# A minibinder against a crab chitin-binding domain

The starting design was an 88-residue helical minibinder that laid its third and fourth helices across the strands and neighbouring loops of its target, a chitin-binding type-2 domain-containing protein from Eubrachyura. Every complex here was modelled, and every binding outcome is a prediction rather than a measurement.

Target sequence: MKWSLVLAAVFLMAAPSIQDPVQCASEISSQCPPPGYEGDPVYFAVPEHCSMYCECSNGVAWQFSCPPGTLYDALSKECKFEYDVDCGARPNP

Starting binder: QRYRREGRRYMREVLREIRERPLSGEELEEIRRYLERYFGEEAARKLMSKLEMVAAARSPEAREAMENMLMYSFAFHYYLYMRRRLRR

Predicted structure:
Amino acid sequence: MKWSLVLAAVFLMAAPSIQDPVQCASEISSQCPPPGYEGDPVYFAVPEHCSMYCECSNGVAWQFSCPPGTLYDALSKECKFEYDVDCGARPNP
Amino acid sequence: QRYRREGRRYMREVLREIRERPLSGEELEEIRRYLERYFGEEAARKLMSKLEMVAAARSPEAREAMENMLMYSFAFHYYLYMRRRLRR
Repeated sequence: MKWSLVLAAVFLMAAPSIQDPVQCASEISSQCPPPGYEGDPVYFAVPEHCSMYCECSNGVAWQFSCPPGTLYDALSKECKFEYDVDCGARPNP
Repeated sequence: QRYRREGRRYMREVLREIRERPLSGEELEEIRRYLERYFGEEAARKLMSKLEMVAAARSPEAREAMENMLMYSFAFHYYLYMRRRLRR
């Protein structure tokens, strides 16, 4: 399937407040596999926010938010509906 | 290992194409439905957030990081999908 079919209107008009990705704390990044790692994705919880997680890329951890209504489940490494997640010590502001 | 490499190669091709032309909302929705069908809703959400960030990234460092994550994350889910089909 070619991805070339549509775009200018949505890209140019519908996304005016696009944000650059944010790095996680350096302490989390230091736990990432080094550059050259070819294994499966590595994730970490964000200690300050149950709704967020970090993902490693080339020795650096980058921060992501779970979709609204979901929280990061550190056991399964997935965003799940809030009622299925035990945040533990992580705040859910 | 072979399936992870295949998945990385496929995603690398997709990333090359979107560098030439940003994806539309309709194209992103088609990709989302495809990913949901084969990898499940959670995997699709993770992959789509990275794909959207690749399109939005303003710094070369951030874009490269998102592309790298997308490549390996897709390869992981592709591997899981293929493994399930082979009934491991």

In the middle, binder methionines M53, M66 and M69 covered a hydrophobic patch formed by target P21, W62 and F64. Helix 3 reached the backbone of target K77 and C79, while the far end of helix 4 met the target loop carrying E38, D40 and P41.

## 1. A62L

We begin on helix 4, where binder A62 rested against target P21. Variant A62L was predicted to be affinity-lowering, so the start remained the current lead. The mutant could not be placed reliably on the target, leaving no contacts to explain why.

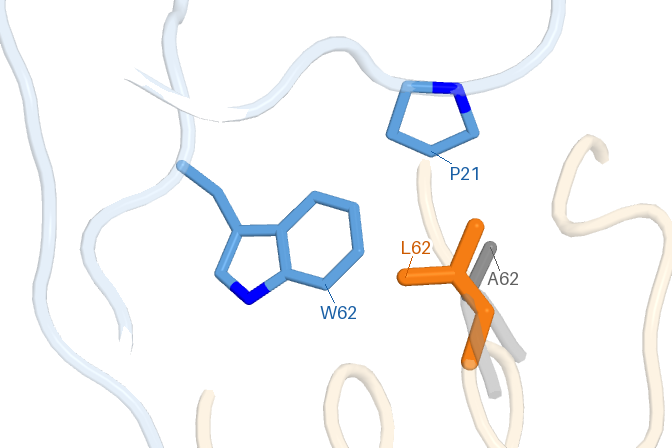
A62L overlaid on the earlier pose near target P21 and W62, with the old side chain gray, the new one orange and target residues blue. Here and below, any dashes link polar atoms that lie close in one sampled model; a bond that most other predictions lack is treated as absent in the text.

## 2. F76Y

Further along that helix, F76 lay against target D40 and P41. Introducing F76Y gave an improvement in predicted binding, and this mutant became the current lead. Tyrosine kept the same partners. Its hydroxyl may suit an acidic loop better than a bare ring does, though no new hydrogen bond appeared.

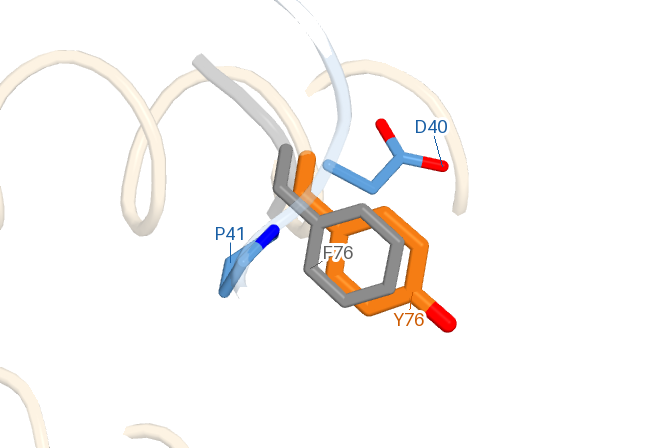
F76Y beside target D40 and P41.

## 3. A65N

Binder A65 touched target W62 and hydrogen-bonded through its backbone to target S57. A65N was evaluated for its effect on binding, and the computed call was unfavorable. No dependable placement emerged, so we can only infer that this version of the binder did not readily accommodate the larger, polar side chain.

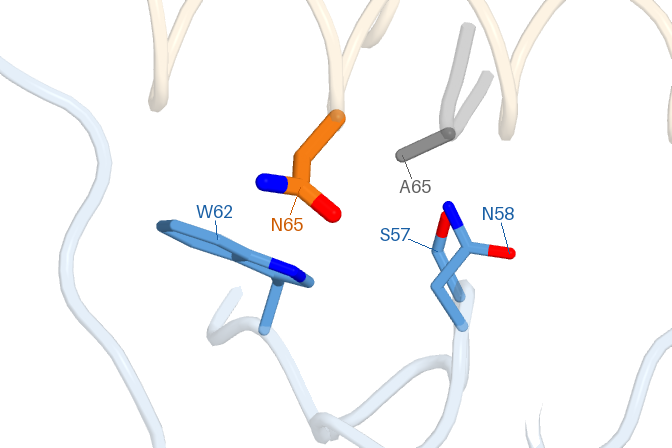
A65N with target S57, N58 and W62.

## 4. A62R

In the current lead, A62 contacted target P21 and W62. In this binder, A62R did not appreciably alter predicted binding. Arginine kept both contacts and formed a salt bridge with target D20. However, binder M53 lost target P21 and binder M66 lost target F64, which may have offset the gain.

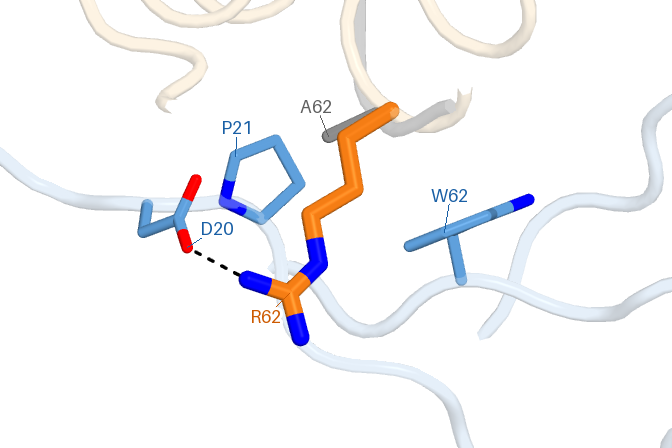
A62R near target D20, P21 and W62, with the old binder overlaid on the new pose.

## 5. L23A and K46L

Binder L23, in a loop, only grazed target V10, whereas K46 on helix 3 touched target Y43 and hydrogen-bonded to the backbone of target K77. Introducing L23A and K46L sharply lowered predicted affinity, and the binding arrangement became uncertain. Leucine cannot make lysine's side-chain hydrogen bond, a plausible cause, although L23A may also have contributed.

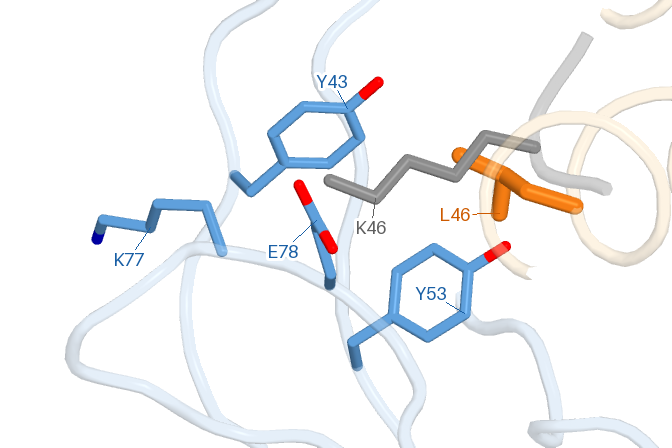
K46L among target Y43, Y53, K77 and E78.

## 6. Y72N

Back on helix 4, Y72 leaned on target E38. Variant Y72N was predicted to be affinity-enhancing and became the current lead. Asparagine kept that contact and added a hydrogen bond to the backbone of target Y37, while binder R8 gained contact with target E38. A short amide probably fitted this loop's backbone better than a bulky ring.

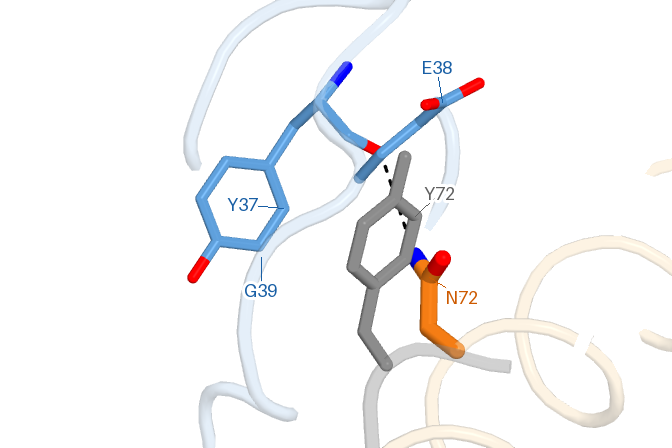
Y72N beside target Y37, E38 and G39.

## 7. V14M and M66L

V14 on helix 1 had no lasting target contact, while M66 on helix 4 sat against target P21, W62 and F64. Introducing V14M and M66L gave a large improvement in predicted binding, and both were carried forward. The binder shifted, with L66 touching target P21 and F64 and M14 still lacking a steady partner. Compact, branched leucine may have seated better on the patch, or M14 may have adjusted the binder's own packing; neither replacement was tested alone.

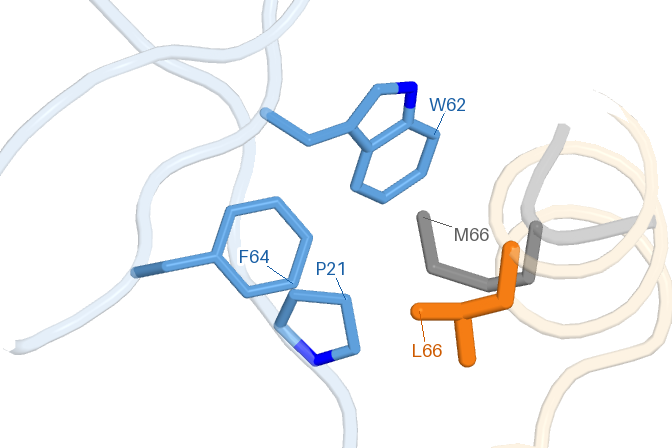
M66L against target P21, W62 and F64.

## 8. E42W

On helix 3, E42 hydrogen-bonded to the backbone of target C79 but lay against target E78, another negative charge. E42W was evaluated, and the computed call on binding was neutral. Tryptophan moved onto target T70 and F81, and binder R58 and S73 gained hydrogen bonds to the target. The new interactions seemingly just balanced the lost ones.

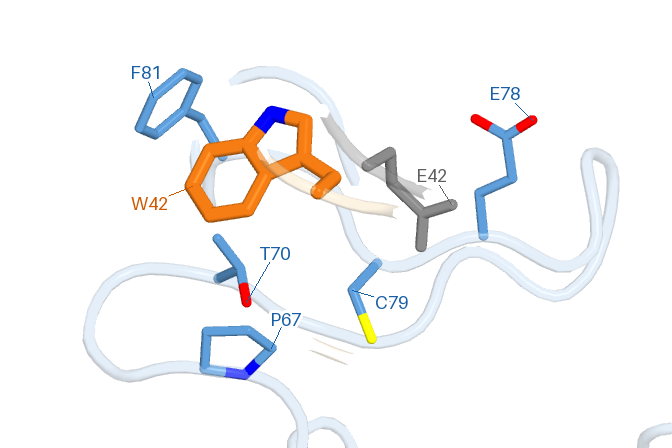
E42W with target P67, T70, E78, C79 and F81.

## 9. K50H and M69W

Now consider the centre. Binder K50 formed a salt bridge with target E55, hydrogen-bonded to target Y53 and touched target F64. Binder M69 nestled among target E55, S57, W62 and F64. Together, K50H and M69W greatly reduced predicted binding, leaving no trustworthy placement. A rigid indole may not fit where flexible methionine did, though histidine could share the blame.

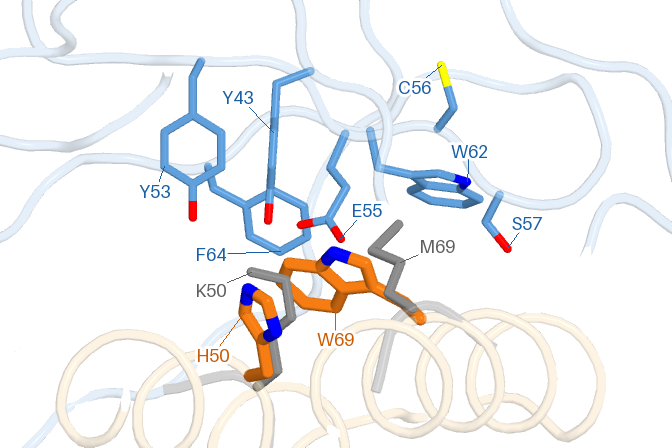
M69W and K50H overlaid on the earlier pose, near target Y53, E55, S57, W62 and F64.

## 10. E42Q

Binder E42 still sat beside target E78, bonded to the backbone of target C79. Introducing E42Q kept predicted affinity about where it was. Glutamine only brushed target P67, T70, C79 and F81, so any relief from charge repulsion may have been cancelled by losing the hydrogen bond.

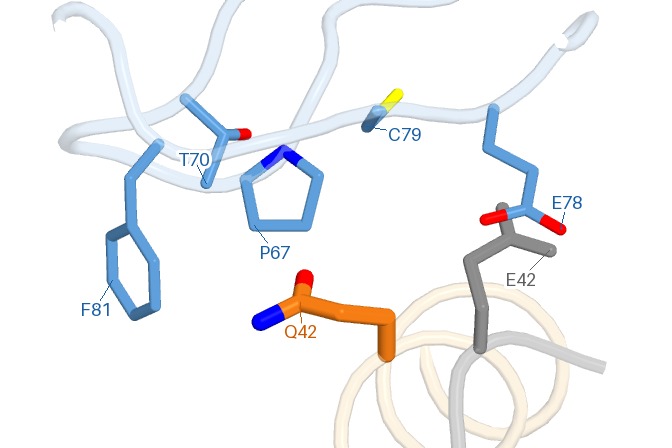
E42Q with target P67, T70, E78, C79 and F81.

## 11. L66Y and M69R

Binder L66 covered target P21 and F64, and M69, a turn away, contacted target E55, S57, W62 and F64. The variant with L66Y and M69R was predicted to be strongly affinity-lowering. It could not be positioned with confidence. Extra bulk and a buried charge would both be awkward on this hydrophobic patch, and either could be responsible.

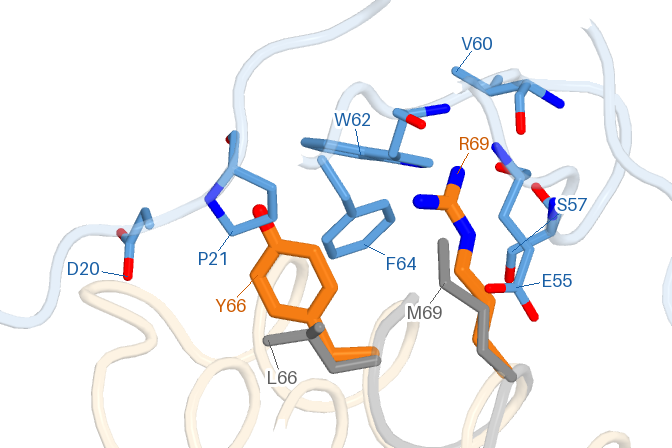
M69R and L66Y overlaid on the earlier pose, near target P21, E55, S57, W62 and F64.

## 12. A62R and N72Q

Binder A62 now touched target D20 and P21, and binder N72 touched target E38. Introducing A62R and N72Q gave a steep decline in predicted binding. The binder shifted; arginine added target W62 and a hydrogen bond to the backbone of target P21, but glutamine made only glancing contacts. Because A62R alone had been neutral in an earlier lead, suspicion falls on the longer amide at 72, or on the combination.

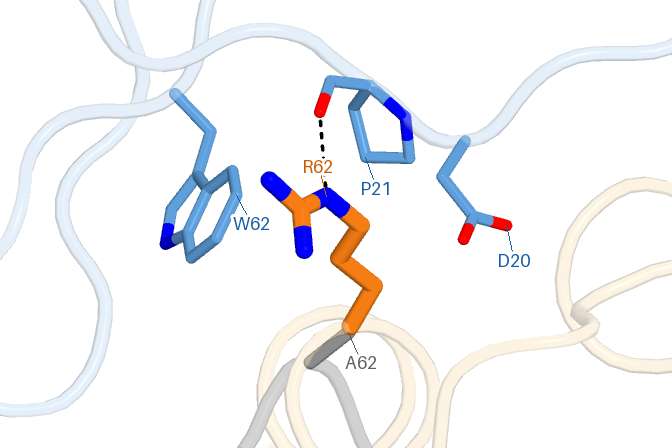
A62R beside target D20, P21 and W62.

## 13. K50E and A65N

Binder K50 engaged target Y53, E55 and F64, while binder A65 met target S57 and W62. K50E and A65N were evaluated together, and the computed call on binding was favorable, making this the current lead. N65 hydrogen-bonded to target S57, including its backbone, and to target W62. E50 gave up the salt bridge and sat near the like-charged target E55, but binder R45 took over hydrogen bonding to target Y53.

Recall that A65N alone had fared worse. Its hydrogen bonds apparently depended on context, supplied by K50E or by the replacements adopted in between.

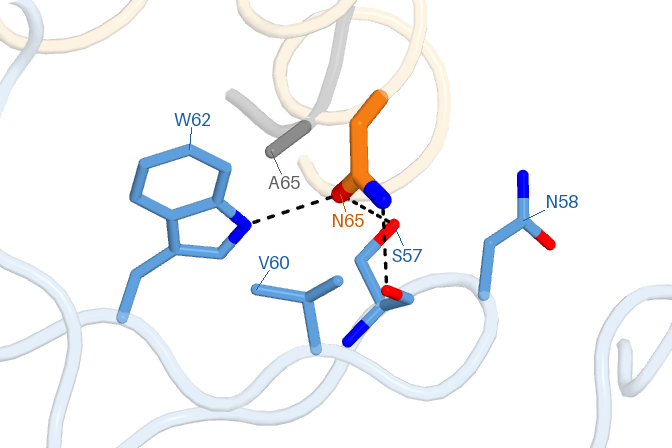
A65N with target S57, N58, V60 and W62.

## 14. N68E

On helix 4, N68 hydrogen-bonded to target S57 and N58. In this binder, N68E left predicted binding essentially unaltered. Glutamate hardly reached either residue, suggesting that those bonds contributed little overall.

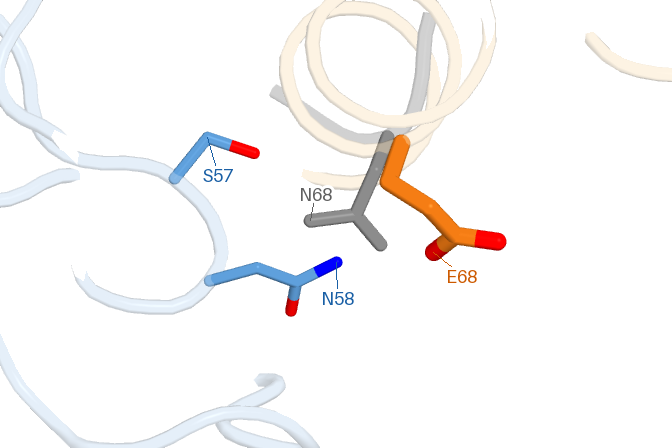
N68E beside target S57 and N58.

## 15. K46E and N65L

Binder K46 held target Y43 and the K77 backbone, and binder N65 bonded to target S57 and W62. Introducing K46E and N65L lowered predicted affinity drastically, and no reliable complex emerged. Neither new side chain can ordinarily donate a hydrogen bond, so two polar anchors may have gone at once.

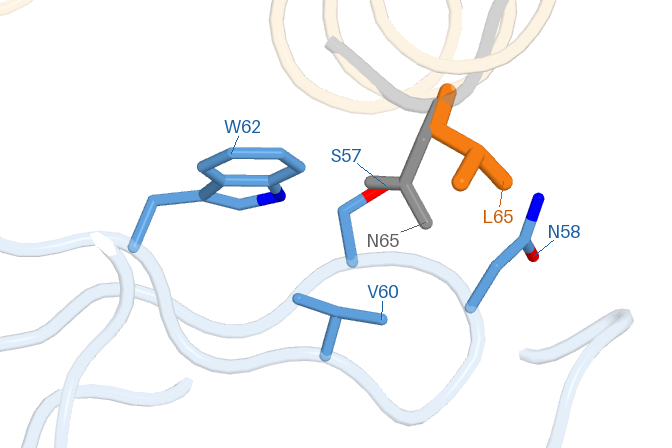
N65L overlaid on the earlier pose, near target S57, N58, V60 and W62.

## 16. E42I

We return to binder E42, against target E78 and bonded to the C79 backbone. Variant E42I was predicted to be strongly affinity-lowering. Isoleucine settled on target T70, C79 and F81, and the binder shifted. Binder R45 lost its hydrogen bond to target Y53, and binder K46 traded the target's K77 backbone for its Y43. Since tryptophan and glutamine had been tolerated in an earlier lead, this wider rearrangement seems a likelier cause than losing glutamate itself.

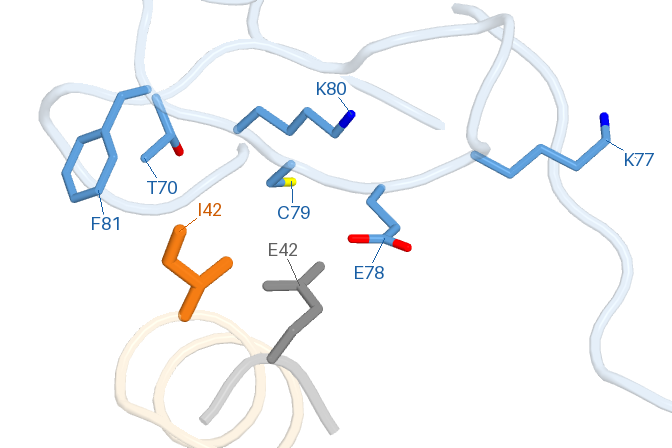
E42I among target T70, K77, E78, C79, K80 and F81.

## 17. N68T and M69N

Binder N68 bonded to target S57 and N58, while its neighbour M69 lay across target E55, S57, W62 and F64. Introducing N68T and M69N gave a large decline in predicted binding. T68 scarcely reached target N58; N69 hydrogen-bonded to target E55 but abandoned both aromatic rings. Binder N72 also lost its bond to target Y37. Position 68 had tolerated a change, so lost hydrophobic contact at 69 is the likelier explanation.

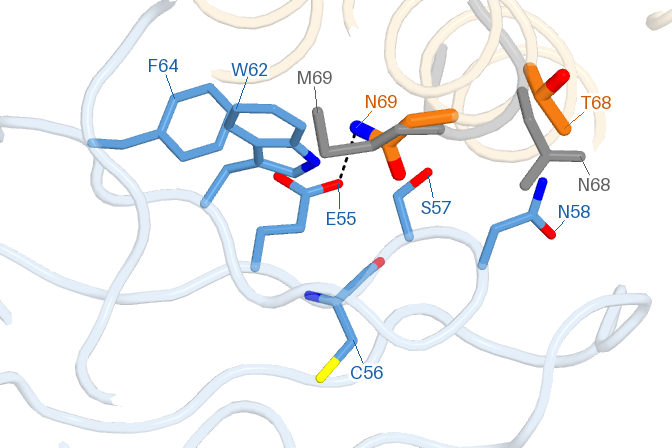
M69N and N68T with target E55, S57, N58, W62 and F64.

## 18. E50V and Y76H

Binder E50 lay against target E55 and F64, and binder Y76 against target D40 and P41. E50V and Y76H were evaluated, and the computed call on binding was strongly unfavorable. The binder moved, neither new residue kept a steady contact, and binder R45 and R58 lost hydrogen bonds. Both smaller side chains may have lacked the reach, but their effects were not separated.

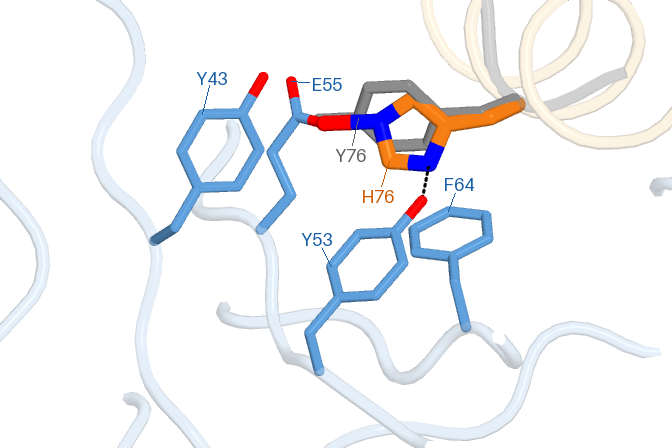
Y76H with target Y43, Y53, E55 and F64, the old binder overlaid on the new pose.

## 19. M53Y

On helix 3, M53 contacted target P21, W62 and F64. Introducing M53Y roughly preserved predicted affinity, and the current lead stood. The new tyrosine kept target P21 and F64 and exchanged W62 for Q63, bonding to its backbone in what looked like an even trade.

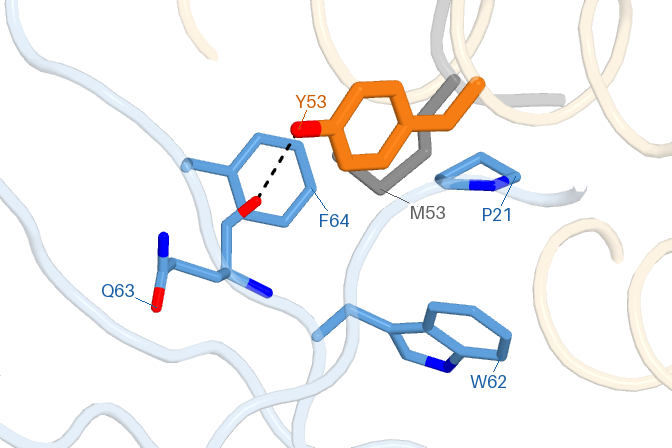
Binder M53Y against target P21, W62, Q63 and F64.

## What this target wants

The best design was mutant 13, carrying V14M, K50E, A65N, M66L, Y72N and F76Y. It was predicted to bind far better than the start, with a confidently modelled interface.

Final binder: QRYRREGRRYMREMLREIRERPLSGEELEEIRRYLERYFGEEAARKLMSELEMVAAARSPEARENLENMLMNSFAYHYYLYMRRRLRR

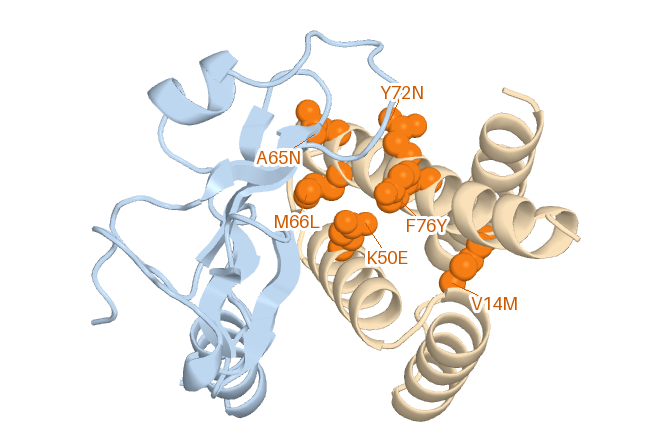
The whole final complex, with the target pale blue, the binder pale orange and side chains that differ from the start as orange spheres.

The predictions favored a hydrophobic centre over target P21, W62 and F64: leucine at binder position 66, methionine at 69, and methionine or tyrosine at 53. Around it they favored hydrogen bonds to the target backbone, from binder K46 to K77, N72 to Y37 and, in a suitable context, N65 to S57. Tyrosine at binder position 76 suited target D40 and P41, and position 50 did not need its salt bridge once N65 was present.

Binder positions 42, 62 and 68 allowed some variation, though isoleucine at 42 and leucine at 62 were disfavored. With the caution that these replacements came in pairs, the predictions also argued against bulky, charged or short polar residues at 69, removing lysine at 46, lengthening the amide at 72, and shrinking the side chains at 50 and 76.